An antibody Fv against an archaeal Lrp/AsnC family transcriptional regulator

Target regulator: MVVGYILIKTEAAKEHSVYERLKHIEEVVEVHALFGEYDFIVKLEAEDFNKLGEIVVDKIRAIDGVKDTETLTGPDTLSF

Starting Fv, numbered sequentially along each chain: VH: EVKLEESGGGLVQPGGSMKLSCAASGFTRNPPFIDWVRQSPEKGLEWVAEIAHKSFGGAIHYAESVKGRFTVSRDDSKSSVYLQMNSLRAEDTGIYYCSGFVLKYWGQGTLVTVSA VL: QVVLTQSPGIMSASPGEKVTITCSASSSLLEFYWFQQKPGTSPKLWIYSISNLASGVPARFRGSGSGTSYSLTISRMEAEDAATYYCQQSDDLPYTFGGGTKLEIK

Here is the predicted structure of the unmutated complex.
């Protein structure tokens, strides 16, 4: 299992509808609202990094109202 | 094997109360959303309530037909969700299902009969 | 709330016959779902996100539609397909279901 954090930018006035779509994604294990350029950060769990990338492309970016995403991963995920 | 199991149904008089339980097991993580859906011959499938885990904001929502009478709660230490039903009416009669991951997984259902 | 109207309420089909079940919505939707239920069992997710078959669903099933008009199609009816089918929306709370279509084998 691997973990990725996805920053999601939504189209104006689409934040609620995007949240409702995110509820249907079984691999999404957390959703947090943000202020600023991005509207959500979501935590994904996937079998491997290839599957994580597929989830981002096929399930998250496919949501109507998702304008852009950034995927954050690494050996220690969010290491600073 | 993933499983949702309802319990607590039975016969109750109008104006009475009943508490249903939904136990989740076999999941890698417990469903962050649990929905109650009921079914009757007269009304078919009718969504009743939804409760979210705190990792999704913890929101609770009810169908208008049950607001003020039904209360949903969760106990994550027991992997369980509950539906407290008060002021029951004949129209509340039906099979009550709990469903996880927004209607993806369903239990077997528990029968609630509200009759004099 | 979004009202889903299924048609027909009951239908019969012979083995090998093409079957189409329709569902109309009172407002435009972005996602759409179908459930299959056989007597004595709970509903099963059958088609999700308009056209994707749930795990174990035979390839003869197809979902389609957009906006306010959606359909479930069986290219060639089989006896095991006899069941009640419900359309469902989760775009908005309250989640709503169609009234069901009872599909019988001739």
């Amino acid at each position: 299992m691997v973990v990725g954090y996805i920053l999601i930018k939504t189209e104006a006035a689409k934040e609620h509808s995007v949240y409702e779509r995110l509820k249907h994604i079984e691999e999404v294990v957390e959703v947090h609202a943000l202020f600023g350029e991005y509207d959500f950060i979501v935590k994904l769990e996937a079998e491997d990094f290839n599957k994580l990338g597929e989830i981002v492309v096929d399930k998250i970016r496919a949501i109507d109202g998702v304008k852009d995403t950034e995927t954050l991963t690494g050996p220690d995920t969010l290491s600073f | 094997e993933v499983k949702l199991e309802e319990s607590g149904g039975g016969l109750v008089q109008p104006g009475g109360s009943m508490k249903l339980s939904c136990a989740a097991s076999g999941f890698t993580r417990n469903p962050p959303f649990i929905d109650w859906v009921r079914q009757s011959p007269e009304k078919g499938l009718e969504w009743v309530a939804e409760i979210a885990h705190k990792s999704f904001g913890g929101a609770i929502h009810y169908a208008e037909s049950v607001k003020g009478r039904f209360t949903v709660s969760r106990d994550d230490s027991k992997s369980s969700v509950y539906l407290q039903m008060n002021s029951l009416r004949a129209e509340d009669t039906g099979i009550y299902y709990c469903s996880g991951f927004v209607l993806k997984y369903w239990g077997q259902g528990t029968l609630v009969t509200v009759s004099a | 709330q979004v009202v889903l109207t299924q048609s027909p309420g009951i239908m019969s089909a012979s083995p090998g016959e093409k079957v189409t079940i329709t569902c109309s919505a009172s407002s435009s939707l972005l996602e759409f779902y179908w459930f299959q239920q056989k007597p004595g069992t709970s509903p099963k997710l059958w088609i999700y996100s308009i056209s994707n078959l749930a795990s174990g669903v035979p390839a003869r099933f197809r979902g389609s539609g957009s906006g306010t008009s959606y359909s479930l199609t069986i290219s060639r009816m089989e006896a095991e397909d006899a069941a009640t089918y419900y359309c469902q929306q989760s775009d908005d709370l309250p989640y709503t279901f169609g009234g069901g279509t009872k599909l019988e084998i001739k």

Every structure here is computed, as is every verdict on whether binding rises, falls or holds.

1. On our first prediction, VH F33N leaves binding about the same. The phenylalanine in CDR-H1 rests against K23 on a target helix, and so does the asparagine, suggesting that this contact needs no aromatic ring. We keep the starting design as the baseline.

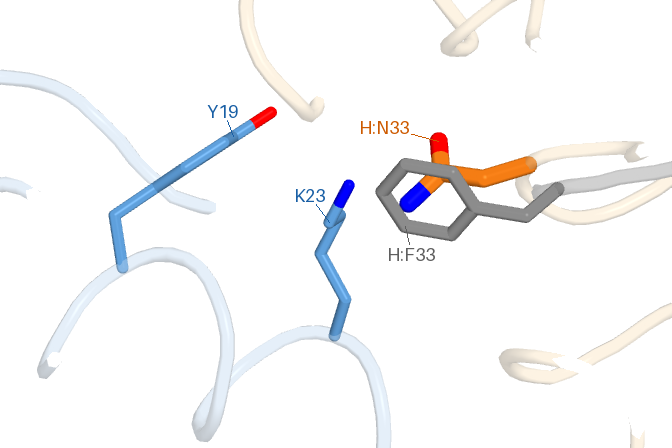
VH F33N near target Y19 and K23, with the old side chain gray, the new one orange and target residues blue. Only one of the repeated predictions is pictured each time, with dashes for its possible hydrogen bonds; the text counts only contacts that most of the models share.

2. VL L30E: probably a much worse binder. The CDR-L1 leucine lies against D64 in a target loop, whereas the mutant cannot be placed on the target with confidence. Repulsion between glutamate and aspartate is a plausible cause.

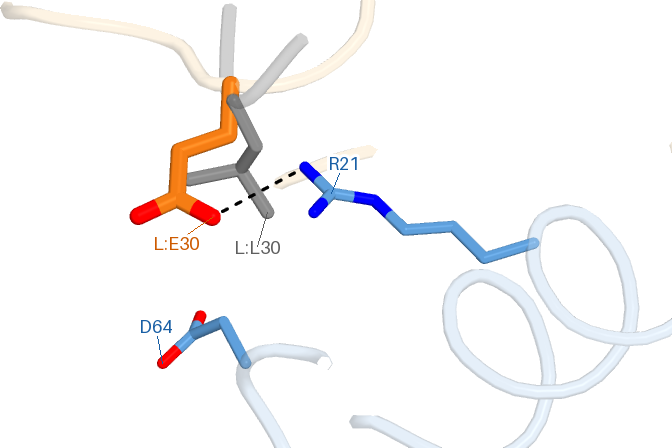
VL L30E near target R21 and D64.

3. With VL L30Y, predicted binding goes up against the baseline. Tyrosine keeps the contact with target D64, extends to R21 and I63, and hydrogen-bonds to the backbone of A62 and D64. That broader, uncharged contact apparently outweighs the hydrogen bonds lost from VH S55 to target V29 and from VH Y105 to target E26. This mutant becomes the baseline.

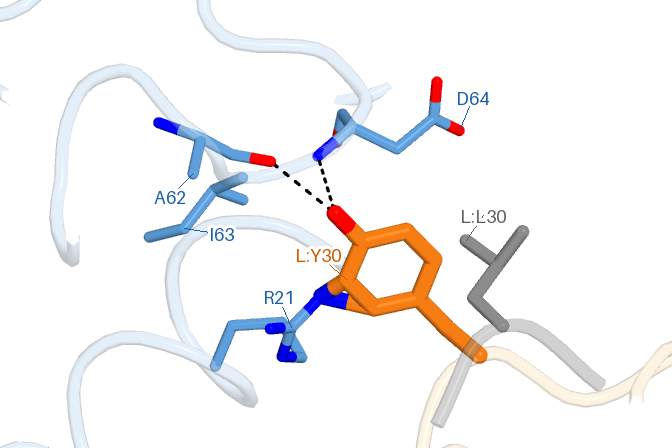
VL L30Y near target R21, A62, I63 and D64.

4. Once VL Y95Q is introduced, the Fv is expected to bind far more weakly. This CDR-L3 tyrosine hydrogen-bonds to E20 and K23 on the target helix, and the mutant has no reliable pose. Glutamine can hydrogen-bond too, but may lack the reach and rigidity needed here.

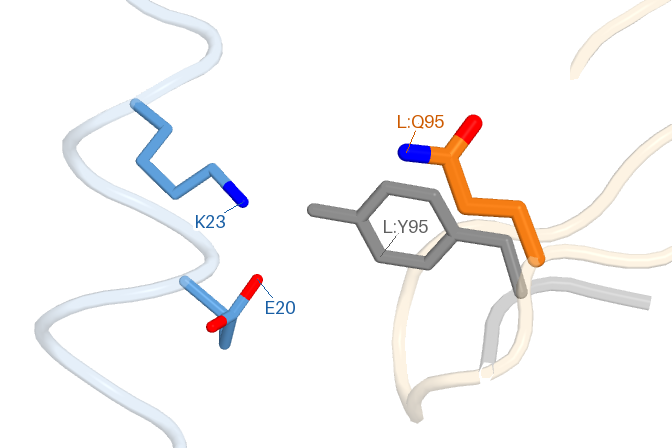
VL Y95Q near target E20 and K23.

5. Under VL Y30F/Y33W, computed affinity hardly moves. Without the hydroxyl, VL F30 loses the bonds to the target backbone and touches only D64. VL W33 still lies against target H24 but gives up the tyrosine's hydrogen bond, while VL D92 gains one to target H16 and approaches the like-charged E20. These changes may offset each other, and the baseline stands.

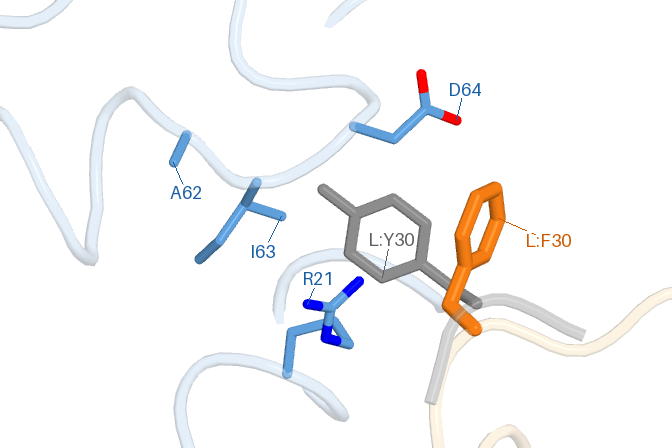
VL Y30F near target R21, A62, I63 and D64.

6. The prediction for VH R29Y/VL Y30D is much weaker binding. The CDR-H1 arginine had been touching V29 on a target strand, and the VL tyrosine covering target R21, I63 and D64; now the binding position is uncertain. An acid near D64 recalls VL L30E, but either replacement could be responsible.

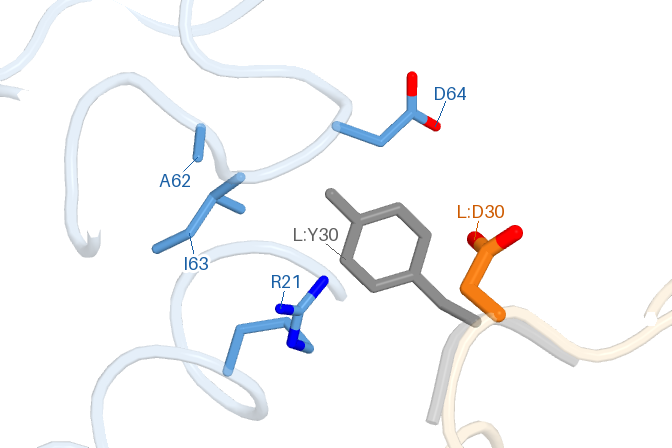
VL Y30D superimposed on the baseline pose, near target R21, A62, I63 and D64.

7. VH R29K/VL S90T: likely a far poorer binder, with no dependable pose. Lysine keeps the charge of the arginine beside target V29 but changes its shape. Threonine adds a methyl group in CDR-L3, where serine only grazes target E20 and H24. We cannot separate their effects.

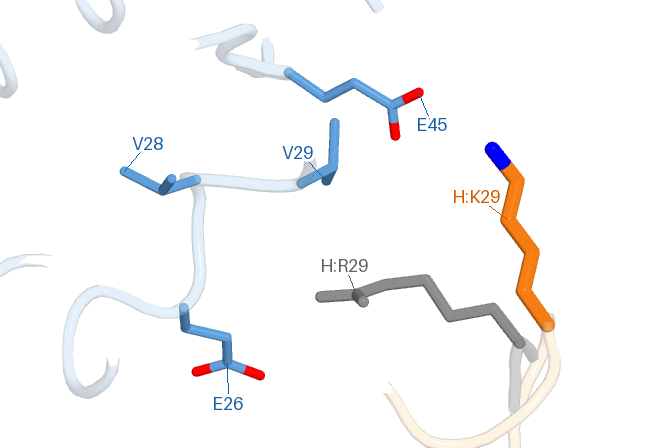
VH R29K superimposed on the baseline pose, near target E26, V28, V29 and E45.

8. VH R29F alone takes predicted binding sharply down. A phenyl ring might seem a good partner for target V29, yet the model finds no convincing arrangement. Arginine's long, flexible, polar side chain may better suit a patch with the target's acidic E26 and E45 nearby.

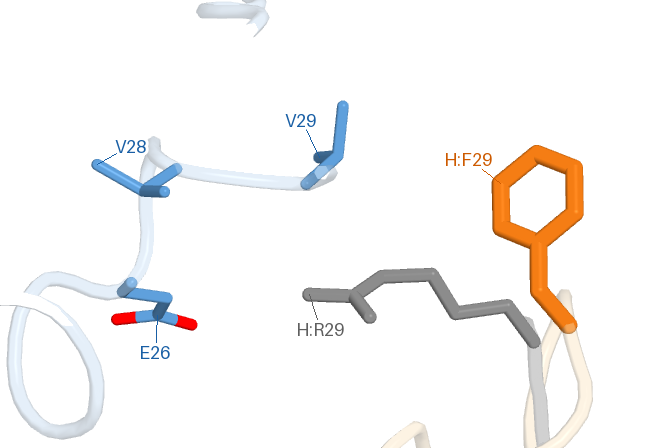
VH R29F superimposed on the baseline pose, near target E26, V28 and V29.

9. With VH E50D/V102I in place, the modelled Fv becomes a far weaker binder, with no settled pose. In the baseline, the CDR-H2 glutamate forms a salt bridge with target K23, and the CDR-H3 valine sits against K23 and H24. Aspartate may fall short, or isoleucine may crowd the helix; this pair cannot tell us which.

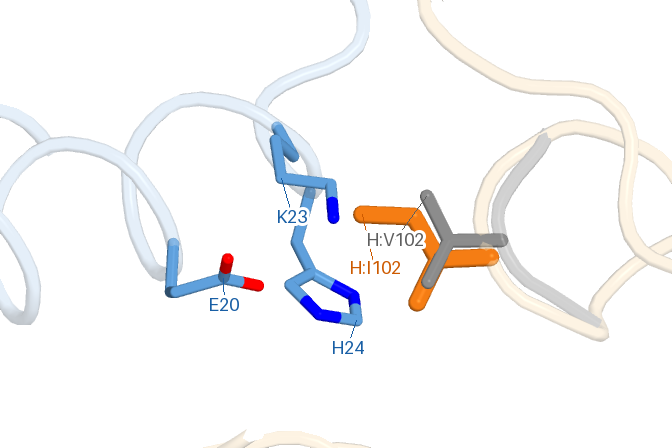
VH V102I superimposed on the baseline pose, near target E20, K23 and H24.

10. Under VL Y95R, predicted affinity falls steeply. Arginine trades the tyrosine's hydrogen bonds for a salt bridge with target E20, but puts positive charge beside K23. VL Y30 also shifts from target R21 to K14, and VH R29 pairs with target E45. Taken with the glutamine result, this suggests that the site suits a long, rigid, neutral side chain able to bond with both charges.

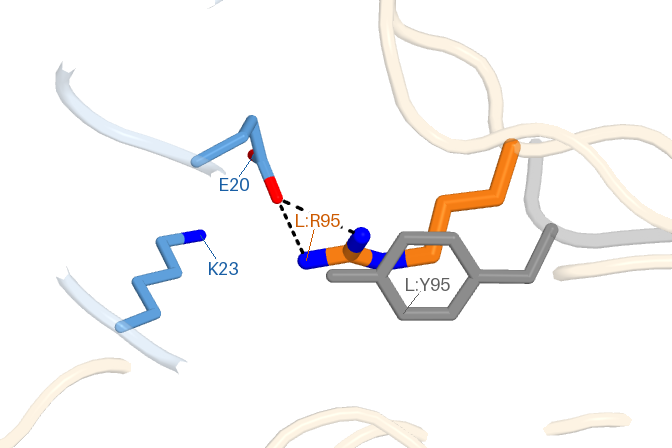
VL Y95R near target E20 and K23.

11. By our prediction, VL Y33T makes little difference to binding. The CDR-L1 tyrosine leans on target H24 and hydrogen-bonds to it, while threonine makes no lasting contact. VL E31 now touches H24, which may compensate. The baseline is unchanged.

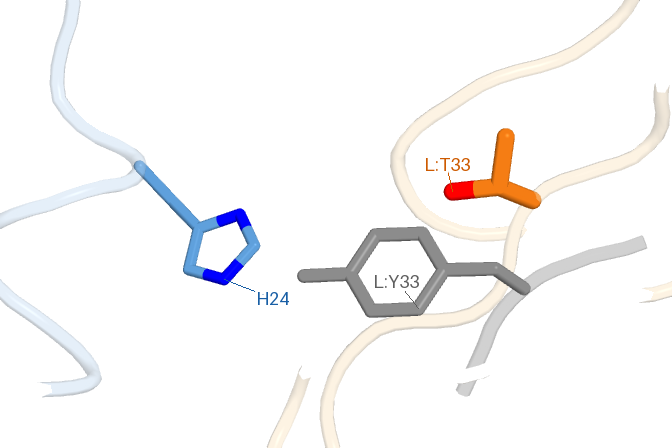
VL Y33T near target H24.

12. VH G57K: probably a much worse binder, and one the model cannot position reliably. This CDR-H2 glycine just brushes V31 on the target strand. There may be no room for lysine, or the loop may need a backbone shape that glycine adopts easily.

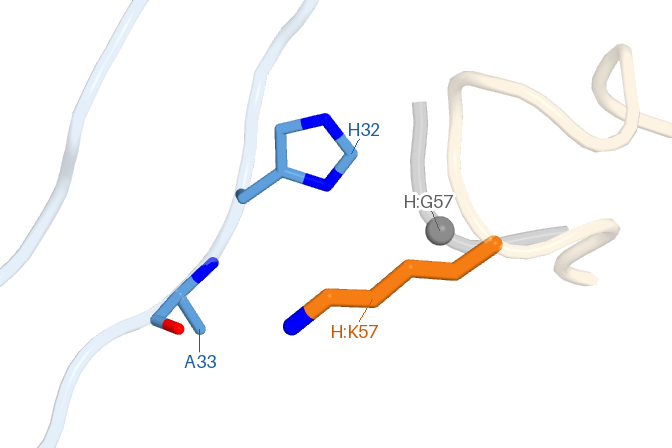
VH G57K superimposed on the baseline pose, near target H32 and A33.

13. VH S55T/Y105R raises predicted binding above the baseline. In CDR-H2, threonine does what serine did, lying against target E30 and pairing backbone to backbone with V31. Neither residue at VH 105, in CDR-H3, holds a steady contact, and VH K104 loses its salt bridge to target E26. The contacts do not explain the gain, and we carry both replacements forward without crediting either one.

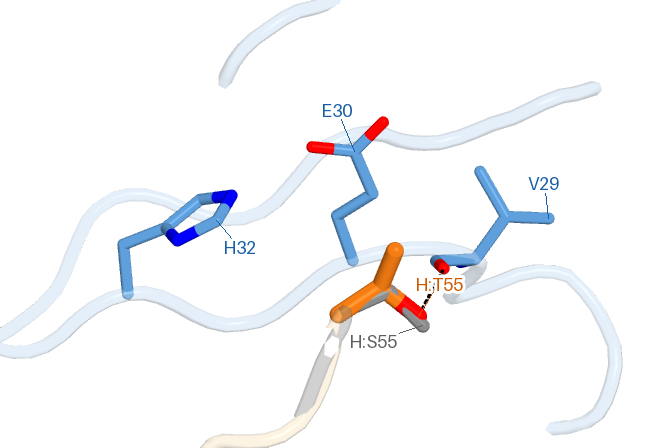
VH S55T near target V29, E30 and H32.

14. Once VH F101N is made, the Fv is expected to bind about as before. Neither side chain at this CDR-H3 position stays in touch with the target, which may explain the tolerance. Elsewhere, VH F33 meets target Y19 and VL L93 meets target E20, while VH R29 loses a hydrogen bond to the target backbone at E26. We keep the baseline.

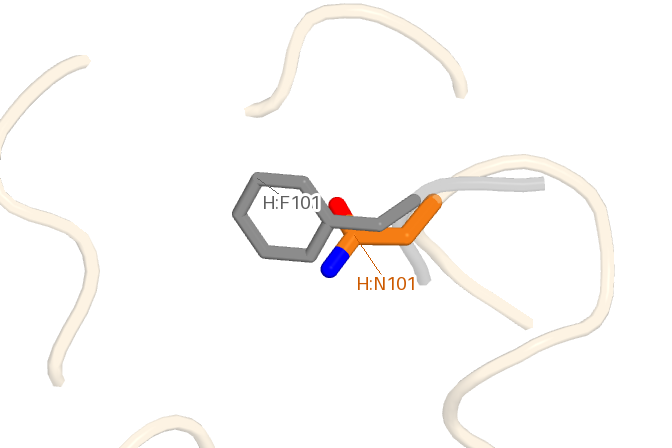
VH F101N, with no target residue close enough to be drawn.

15. Under VH F33L/VL Y30L, computed affinity drops a long way, and the pose becomes uncertain. In this baseline the two rings rest on target K23 and R21, respectively. Since VH 33 tolerated asparagine and VL 30 gained from tyrosine, we might suspect the VL reversion, but neither is tested alone here.

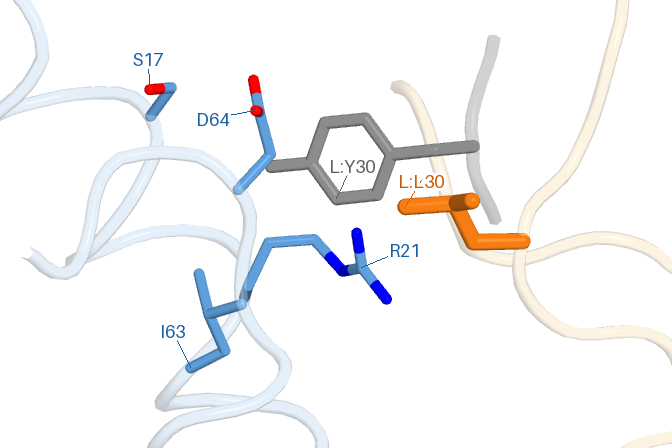
VL Y30L near target S17, R21, I63 and D64.

16. On this prediction, VH F56W makes binding much stronger. The CDR-H2 phenylalanine lies along target residues V28 to V31, with its backbone hydrogen-bonded to target Y19. Tryptophan keeps that bond and all the packing except on E30, reaches Y19, L22 and K23 on the helix, and adds a hydrogen bond to the target backbone at V29. The larger ring seems to fill the largely hydrophobic space between helix and strand while offering an NH donor. VH F33 and VL E31 also gain contacts with target Y19 and H24, respectively, though VH R29 loses its bond to target E26. This is the new baseline.

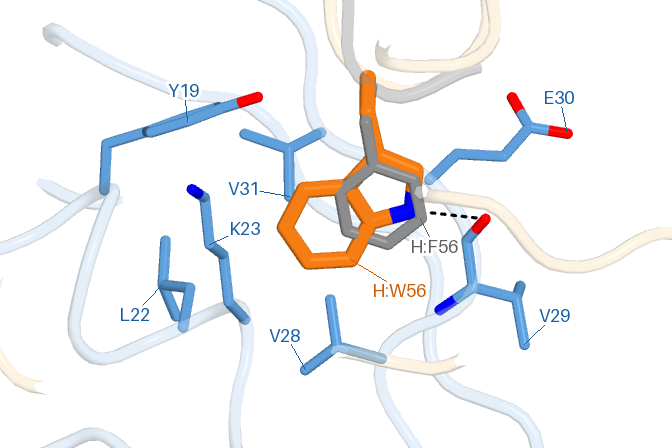
VH F56W near target Y19, L22, K23, V28, V29, E30 and V31.

17. VL E31R: by prediction, a far worse binder, with no trustworthy pose. The CDR-L1 glutamate had rested against target H24. Reversing its charge near target R21 could cause repulsion, although the baseline shows no salt bridge there. The replacement is not kept.

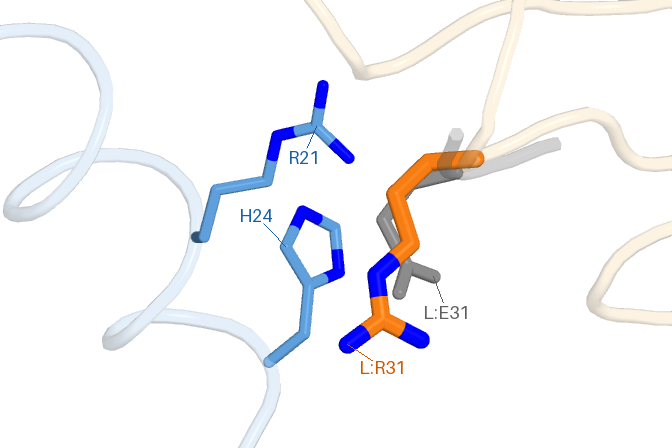
VL E31R near target R21 and H24.

The best design overall carries VH S55T/F56W/Y105R and VL L30Y. It has a confidently modelled interface and is predicted to bind far better than the starting Fv.

Final sequence: VH: EVKLEESGGGLVQPGGSMKLSCAASGFTRNPPFIDWVRQSPEKGLEWVAEIAHKTWGGAIHYAESVKGRFTVSRDDSKSSVYLQMNSLRAEDTGIYYCSGFVLKRWGQGTLVTVSA VL: QVVLTQSPGIMSASPGEKVTITCSASSSLYEFYWFQQKPGTSPKLWIYSISNLASGVPARFRGSGSGTSYSLTISRMEAEDAATYYCQQSDDLPYTFGGGTKLEIK

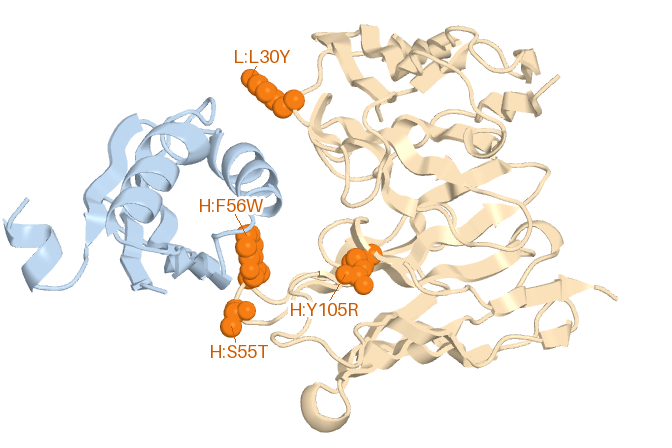
The final complex, with the target pale blue, the binder pale orange and side chains that differ from the start as orange spheres.

So what does this target want? The predictions favor a binder that grips its helix and neighboring strand together. Tryptophan at VH 56 fills the space between them, while VH T55 pairs with the backbone of target V31. Around target K23, they favor keeping the salt bridge from VH E50, the compact VH V102 and the neutral hydroxyl of VL Y95, although the evidence for the first two comes from a joint replacement. VL 30 appears to suit an aromatic ring, with tyrosine ending up against target R21, and VH 29 suits arginine, which ends up paired with target E45.

VH 33, VH 101 and VL 33 look more forgiving, each accepting a small polar residue. The predictions argue against an acid at VL 30 near target D64, arginine at VL 31, glutamine or arginine at VL 95, an aromatic ring at VH 29, and lysine in place of the glycine at VH 57.